A nanobody against a MerR-family transcriptional regulator

A protein surface that mixes hydrocarbon with charge poses a problem of balance: a partner gains by covering nonpolar side chains but pays for stripping water from their polar neighbours. The target here, a MerR-family DNA-binding transcriptional regulator from Actinomycetes, offers such a site, largely helical, with proline, valine and leucine close to aspartate and arginine.

Target sequence: MTGLLSIGEFATVTHLSVKTLRHYHEAGLLTPERVDPHSGYRYYSADQIPTAQVIRRFRDLDMPVPEVRRLLAADVGDRGALIADHLALLQRRLAATSEAVGTLQRLLEPAPRPLDVVYRHEPAAG

Starting nanobody (VHH): QVQLVESGGGLVQPGGSLRLSCAASGFDIEDYFTNWYRQVPGQGLEWVTSILFPGFTDYADSVKGRFTVSRDNPKSTVSLQMNSLKPEDTGVYYCMAHKLIGPSSAHWGQGTQVTVSS

A model of the two together, with the target as the first chain:
Amino acid sequence: MTGLLSIGEFATVTHLSVKTLRHYHEAGLLTPERVDPHSGYRYYSADQIPTAQVIRRFRDLDMPVPEVRRLLAADVGDRGALIADHLALLQRRLAATSEAVGTLQRLLEPAPRPLDVVYRHEPAAG
Amino acid sequence: QVQLVESGGGLVQPGGSLRLSCAASGFDIEDYFTNWYRQVPGQGLEWVTSILFPGFTDYADSVKGRFTVSRDNPKSTVSLQMNSLKPEDTGVYYCMAHKLIGPSSAHWGQGTQVTVSS
């Protein structure tokens, strides 16, 4: 199949920038199918589109590039653990954010009023 | 020998549902990134969905919310549940599997026809 795309075409269809694609190549995260030996121009296969979209999705989940590369290179048994580690990190961030929101909400509340002094008296006989 | 065979295509009315299957033989489906593509008449191949492993899937915007991909490792199959089908979903659906790292030979099925028409 002759589905090679220039880096510009691949950037367009994957909604990534050319700069991002170059970075992914240098980081070993997404390697062009072919690099012209004379010009150095990068060509990608249409078969690489889903991989680029998966990378984008993990990046949207705040996974750093080296971690995404590690995930994609991992065997089946290790991939689950890497995802679970990132999930745990995001869950901790969520909990911390929720706690911060609660703290800010309490700072916006009026100061608690002292309870009124309750008059105490002995129970009536009887 | 590595083979992928798609099945489950057919004619369906708009709003209907179909379930496609991709049966893998000659390799361990767990080791591969499995994808669905479709070829709409007069257009090139369009990526539809991917499954890296159970619980991690991705979808093209045009099918998000309507299509669900899943994998059954014991049966060595990947399934595509297609709901709320539209005429623009008409095309030949191909299953493709490949390794994630390095240059790879993609393994393609022969395709299954899906036609959504009144």

All structures and binding outcomes described here are computed predictions, and none comes from an assay. Numbering runs sequentially along each chain, without an antibody scheme. Target residues are marked as such, and all others belong to the nanobody. Each variant is built on and compared with the incumbent, the best design so far, and its replacements are kept only if it takes that place.

1. D58Q/I101W changes Asp58 in CDR2, which lies against target Arg57, and Ile101 in CDR3, which meets target Leu72 and Ala73. Predicted affinity falls. The variant cannot be placed reliably on the target, so contacts offer no explanation, although tryptophan may be too bulky for the space that isoleucine occupies.

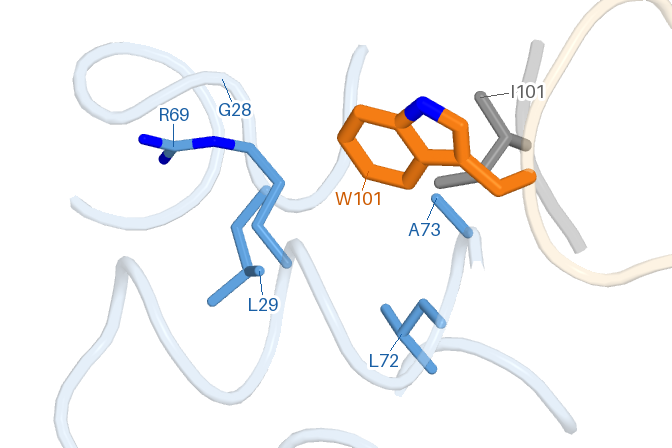
I101W near target Leu72 and Ala73, with the old side chain gray, the new one orange and target residues blue. Dashes in these pictures mark polar contacts in a single prediction; the description keeps to bonds found in a majority of the models.

2. F33V/A106I shrinks Phe33 in CDR1, which covers target Pro50 and Val54, and enlarges Ala106 in CDR3, which grazes target Asp47. The calculation disfavors the pair and yields no dependable binding geometry. Valine may be too short to reach the nonpolar patch, but the added bulk at 106 could also be responsible.

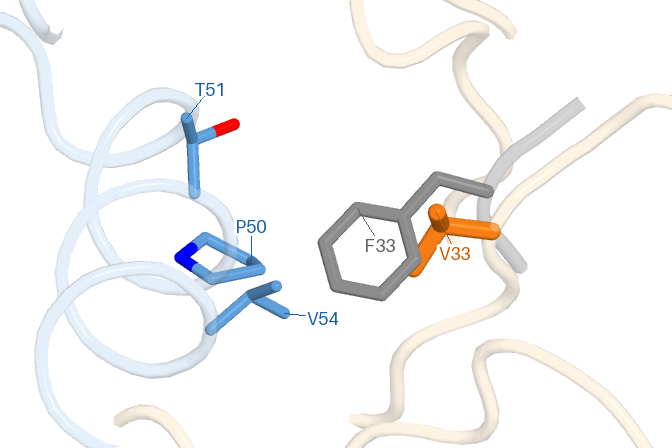
F33V beside target Pro50, Thr51 and Val54.

3. F33M/H98N exchanges the same ring over target Pro50 and Val54 for a flexible thioether, and replaces His98 in CDR3, which brushes target Asp47 and Thr51. Predicted affinity rises, and the variant becomes the incumbent. Met33 keeps both nonpolar contacts, while Asn98 retains only a light touch on target Thr51. Methionine may conform to the patch better than a rigid ring, though either replacement could supply the gain.

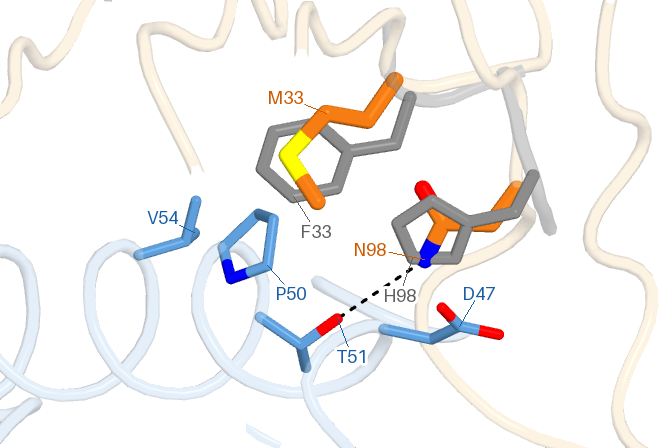
F33M and H98N with target Asp47, Pro50, Thr51 and Val54.

4. E30V/M33Y alters CDR1 at Glu30, on the fringe of target Val76 and Arg79, and at Met33, over target Pro50 and Val54. Predicted affinity falls sharply. No trustworthy model of the complex emerges. Burying a tyrosine hydroxyl against hydrocarbon could be costly, as could removing an acid near an arginine.

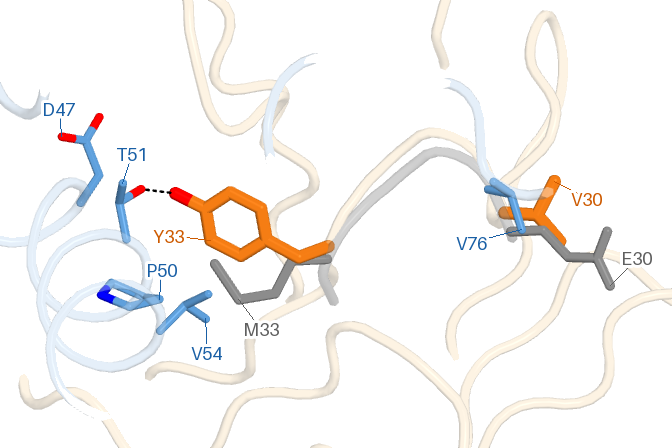
M33Y and E30V with target Pro50, Val54 and Val76.

5. In N35I/D58N, the residues replaced are Asn35 of CDR1, resting on target Pro50, and Asp58, which in the incumbent forms a salt bridge with target Arg57. The variant is strongly disfavored by the calculation, and its placement is uncertain. Asparagine at 58 gives up the charge without adding nonpolar surface in return, and a branched isoleucine may crowd position 35.

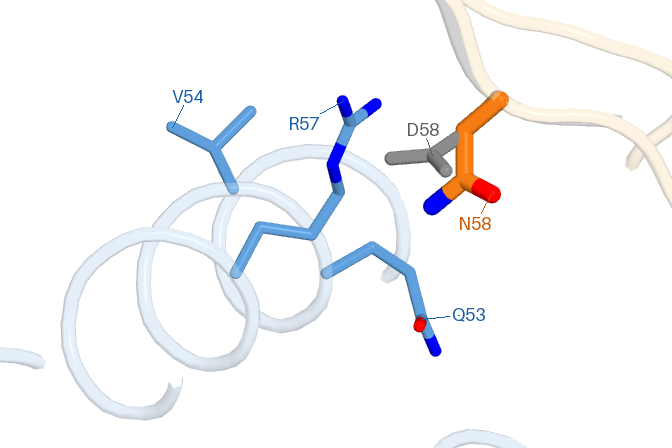
D58N, overlaid on the incumbent's pose, near target Gln53, Val54 and Arg57.

6. E30S/D31I removes the neighbouring CDR1 acids Glu30 and Asp31, both in marginal contact with target Val76 and Arg79. A large drop in predicted affinity follows, with no well-defined complex. Such light contacts do not account for it, although the acids might attract the arginine at a distance or help to shape the loop.

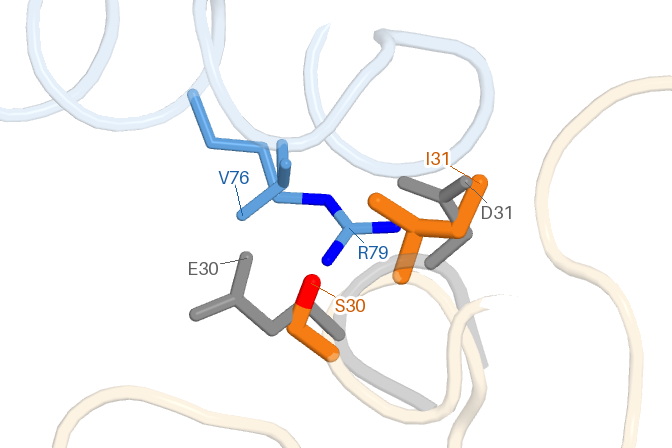
D31I and E30S, superimposed on the incumbent's pose, beside target Val76 and Arg79.

7. M96F/N98T changes CDR3 at Met96, which leans on target Asp47, and Asn98, which skims target Thr51. Predicted affinity declines. Phe96 still meets target Asp47, whereas Thr98 has no persistent partner. An aromatic face may suit the carboxylate less well than a pliable methionine does, but the two effects cannot be separated.

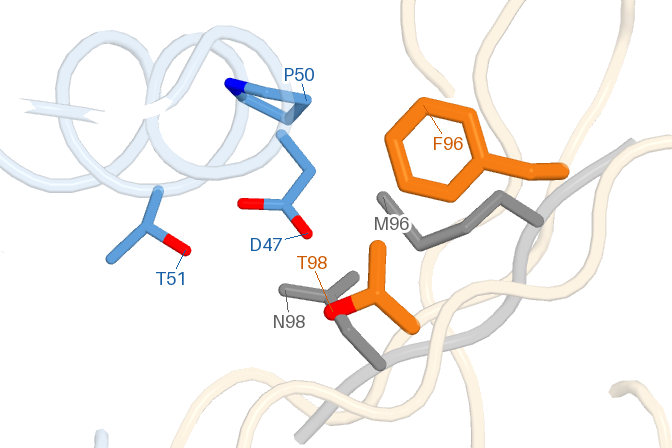
M96F and N98T near target Asp47, Pro50 and Thr51.

8. D58F/I101L replaces the aspartate paired with target Arg57 and the isoleucine lying on target Leu72 and Ala73. The calculation favors this variant, and both replacements are carried forward. Phe58 spreads across target Gln53, Val54 and Arg57, Leu101 keeps its predecessor's partners, and Phe56 in CDR2 loses touch with target Val54. The salt bridge thus appears dispensable, plausibly because a ring can cover both the arginine and the adjacent valine.

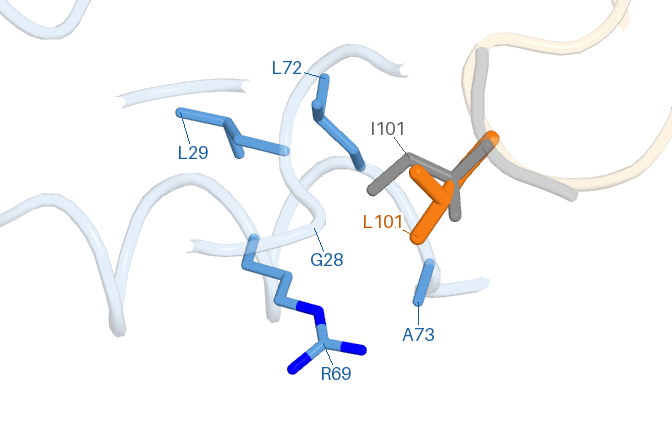
I101L among target Leu29, Arg69, Leu72 and Ala73.

9. F56H/L101I puts histidine in place of Phe56, which sits against target Arg57 and target Phe58, and reverts Leu101, beside target Leu72 and Ala73. Predicted affinity falls. Ile101 holds the same contacts, but His56 leaves both of the ring's partners and only brushes target Ile83. That loss makes the smaller, more polar ring the likelier cause.

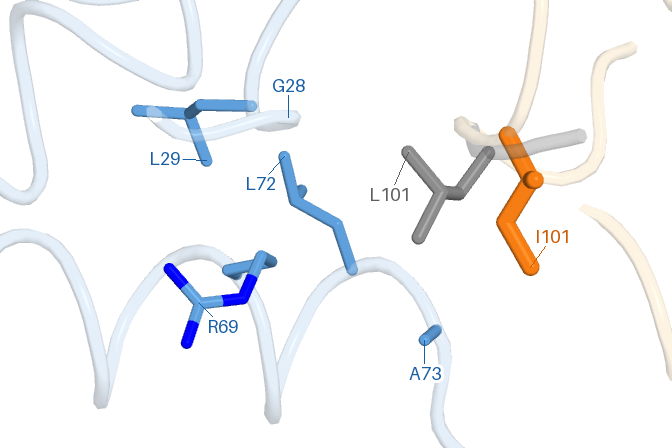
L101I with target Leu29, Arg69, Leu72 and Ala73.

10. L52F/F56Y enlarges two CDR2 residues: Leu52, which touches target Val54, and Phe56, which adjoins target Arg57 and target Phe58. The combination is disfavored by the calculation. Phe52 reaches target Phe58 as well as target Val54, but Tyr56 keeps only a glancing contact with target Arg57. Weaker packing at 56 may outweigh any benefit at 52.

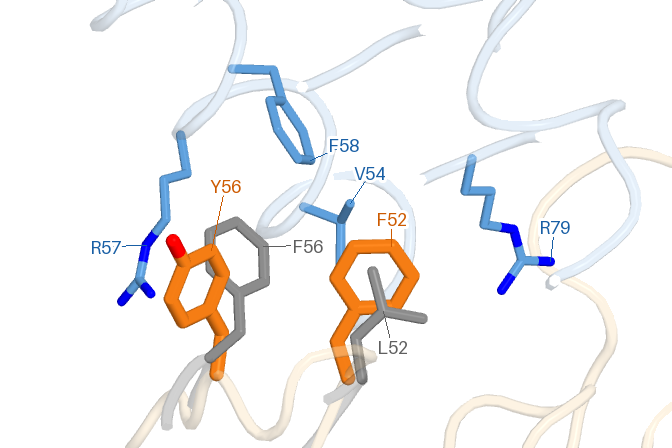
L52F and F56Y facing target residues Val54, Arg57, Phe58 and Arg79.

11. S50M/S104K lengthens Ser50 in CDR2, which just reaches target Pro50, and Ser104 in CDR3, which has no lasting target contact. Predicted affinity drops. Yet Met50 covers target Pro50 and Val54, and Lys104 forms salt bridges with target Glu33 and Asp47. Met33 shifts from target Val54 to target Thr51, suggesting that the methionines compete for space, while exposed ion pairs may scarcely repay their desolvation.

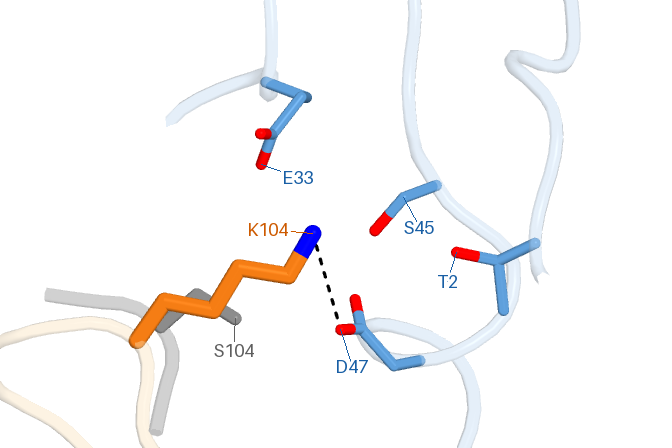
S104K near target Thr2, Glu33, Ser45 and Asp47.

12. F58T/M96N introduces small polar residues for Phe58, which spans target Gln53, Val54 and Arg57, and Met96, next to target Asp47. The calculation prefers the incumbent. Thr58 misses target Val54, which Phe56 picks up; Asn96 makes no stable contact; and framework Tyr37 no longer nestles against target Ala46. The shorter side chains probably bury less of the site.

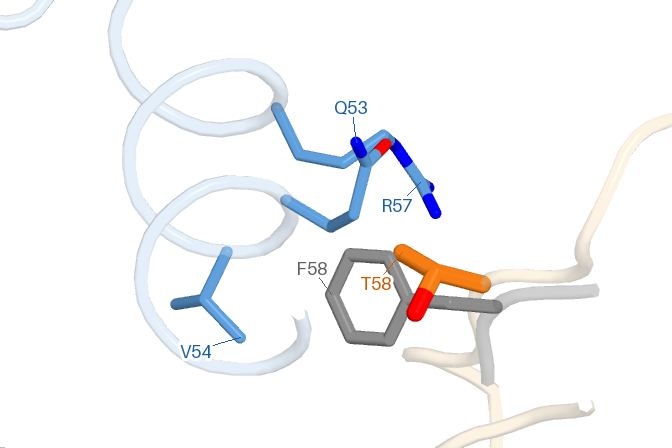
F58T opposite target Gln53, Val54 and Arg57.

13. S50M/F53Y extends Ser50, at the edge of target Pro50, and adds a hydroxyl to Phe53 in CDR2, which contacts target Arg79 and Ile83. Predicted affinity is lower. Met50 again covers target Pro50 and Val54 as Met33 loses the valine. Tyr53 moves to target Val76, and Phe56 trades target Arg57 for target Ile83. Either replacement may unsettle the surrounding packing.

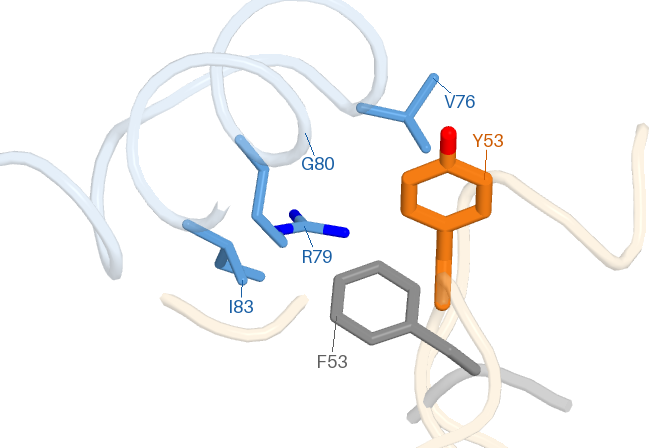
F53Y with target Val76, Arg79 and Ile83.

14. M33R/F56H brings a charge to the site of Met33, over target Pro50 and Val54, and a polar ring to that of Phe56, against target Arg57 and target Phe58. Predicted affinity falls steeply, and the modelled orientation is unreliable. Arginine would probably shed water without compensation on this nonpolar patch, adding to any cost of histidine.

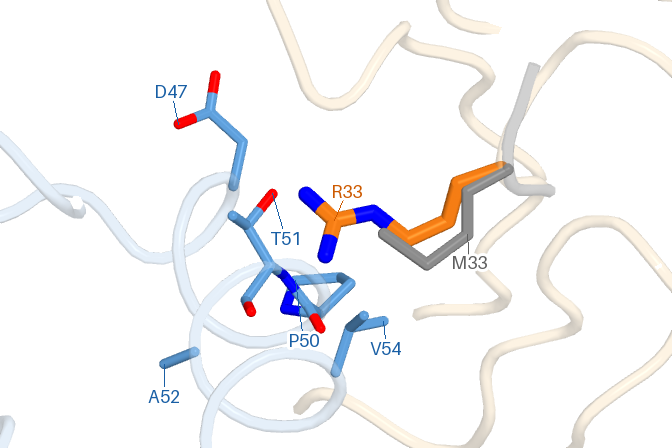
M33R, laid onto the incumbent's pose, near target Asp47, Pro50 and Val54.

15. N35F/F56I installs a ring in place of Asn35, beside target Pro50, and removes the ring that meets target Arg57 and target Phe58. The calculation heavily disfavors the variant and finds no convincing arrangement for it. Crowding at 35 and loss of a flat aromatic face at 56 are both plausible causes.

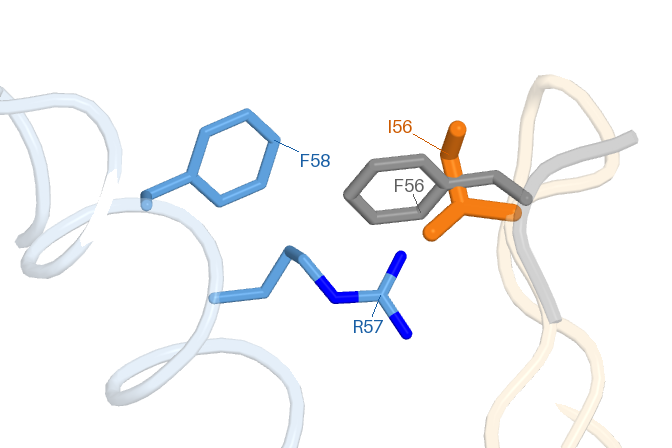
F56I, overlaid on the incumbent's pose, with target residues Arg57 and Phe58.

16. T34M/L52F changes Thr34 in CDR1, which has no sustained target contact, and Leu52, which rests on target Val54. Predicted affinity rises, giving a new incumbent. Phe52 engages target residues Val54, Phe58 and Arg79, and Leu100 in CDR3 gains target Thr51, while Met34 still has no regular partner. The larger ring probably fills the site better, which points to Tyr56 as the liability in variant 10, although Met34 may help indirectly.

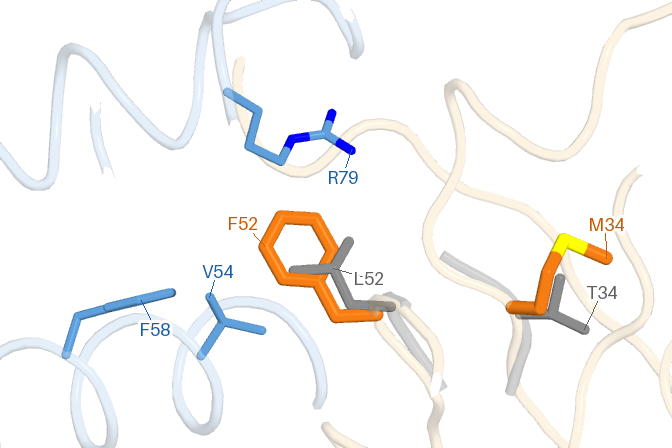
L52F and T34M with target residues Val54, Phe58 and Arg79.

17. F56Y/M96L makes conservative replacements of Phe56, against target Arg57 and target Phe58, and Met96, against target Asp47. Predicted affinity falls by a wide margin. Tyr56 keeps both partners, Leu96 only grazes the aspartate, and Ser50 settles onto target Pro50. These modest shifts do not explain so large a loss, though an unsatisfied hydroxyl or leucine's shorter reach may contribute.

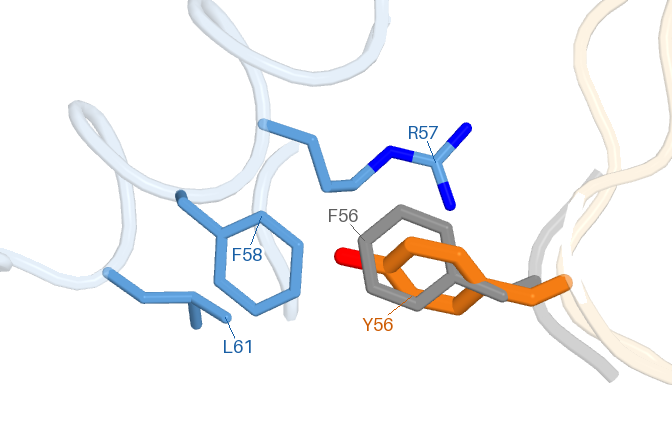
F56Y beside target residues Arg57, Phe58 and Leu61.

18. N35M/F58H replaces Asn35, on target Pro50, and Phe58, across target Gln53, Val54 and Arg57. The pair is strongly disfavored by the calculation. Both new residues keep those contacts, and His58 adds a hydrogen bond to the backbone of target Gln53. Ser50 gains target Pro50, and Phe56 gains target Val54 as Leu100 loses it. The contacts give no clear reason, but bulk at 35 or desolvation of histidine may be costly.

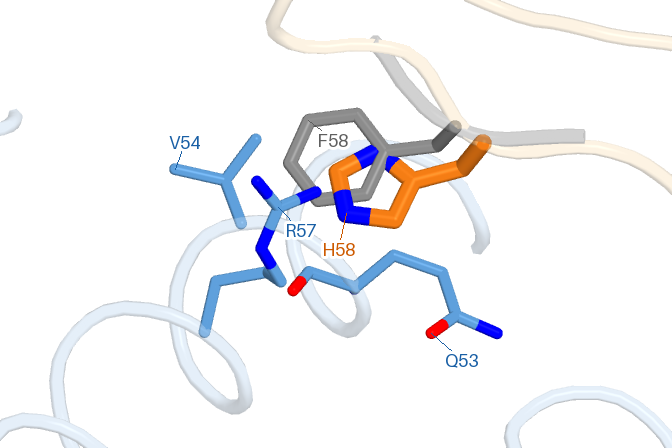
F58H near target Gln53, Val54 and Arg57.

The best design overall is variant 16, which carries F33M/T34M/L52F/D58F/H98N/I101L. Its predicted affinity is far above that of the starting nanobody, and its interface is modelled with moderate confidence.

Final sequence: QVQLVESGGGLVQPGGSLRLSCAASGFDIEDYMMNWYRQVPGQGLEWVTSIFFPGFTFYADSVKGRFTVSRDNPKSTVSLQMNSLKPEDTGVYYCMANKLLGPSSAHWGQGTQVTVSS

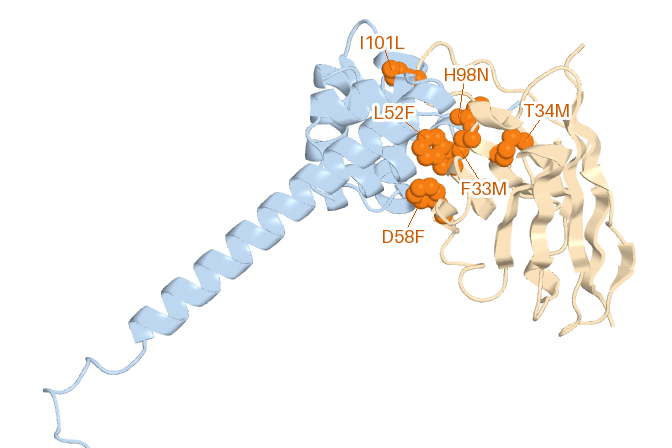
The final complex, with the target pale blue, the nanobody pale orange and side chains that differ from the start as orange spheres.

For this target, the predictions favor a fitted nonpolar cover over the helical surface around target Pro50 and Val54, extending to target Arg57 and target Phe58. Flexible Met33 lies on the proline and valine, and phenylalanines at nanobody positions 52, 56 and 58 continue the cover. Phe53 reaches target Ile83, the aliphatic Leu100 and Leu101 meet target Leu72, and the long, unbranched Met96 lies beside target Asp47. Hydrogen bonds complete the modelled interface, joining Tyr37 to the backbone of target Ala46, Asp61 to target His15, and the backbones of Thr57 and Leu100 to target Arg57 and Thr51 respectively.

Because the replacements come in pairs, preferences at single positions remain inferences. The predictions favor keeping Asn35 and Ser50 small, positions 30 and 31 acidic, and methionine at 96. They disfavor variants with valine, tyrosine or arginine at 33, tryptophan at 101, or polar or smaller substitutes for the phenylalanines at 53, 56 and 58. An added salt bridge or hydrogen bond is no assurance of higher predicted affinity here, particularly when nonpolar packing shifts along with it.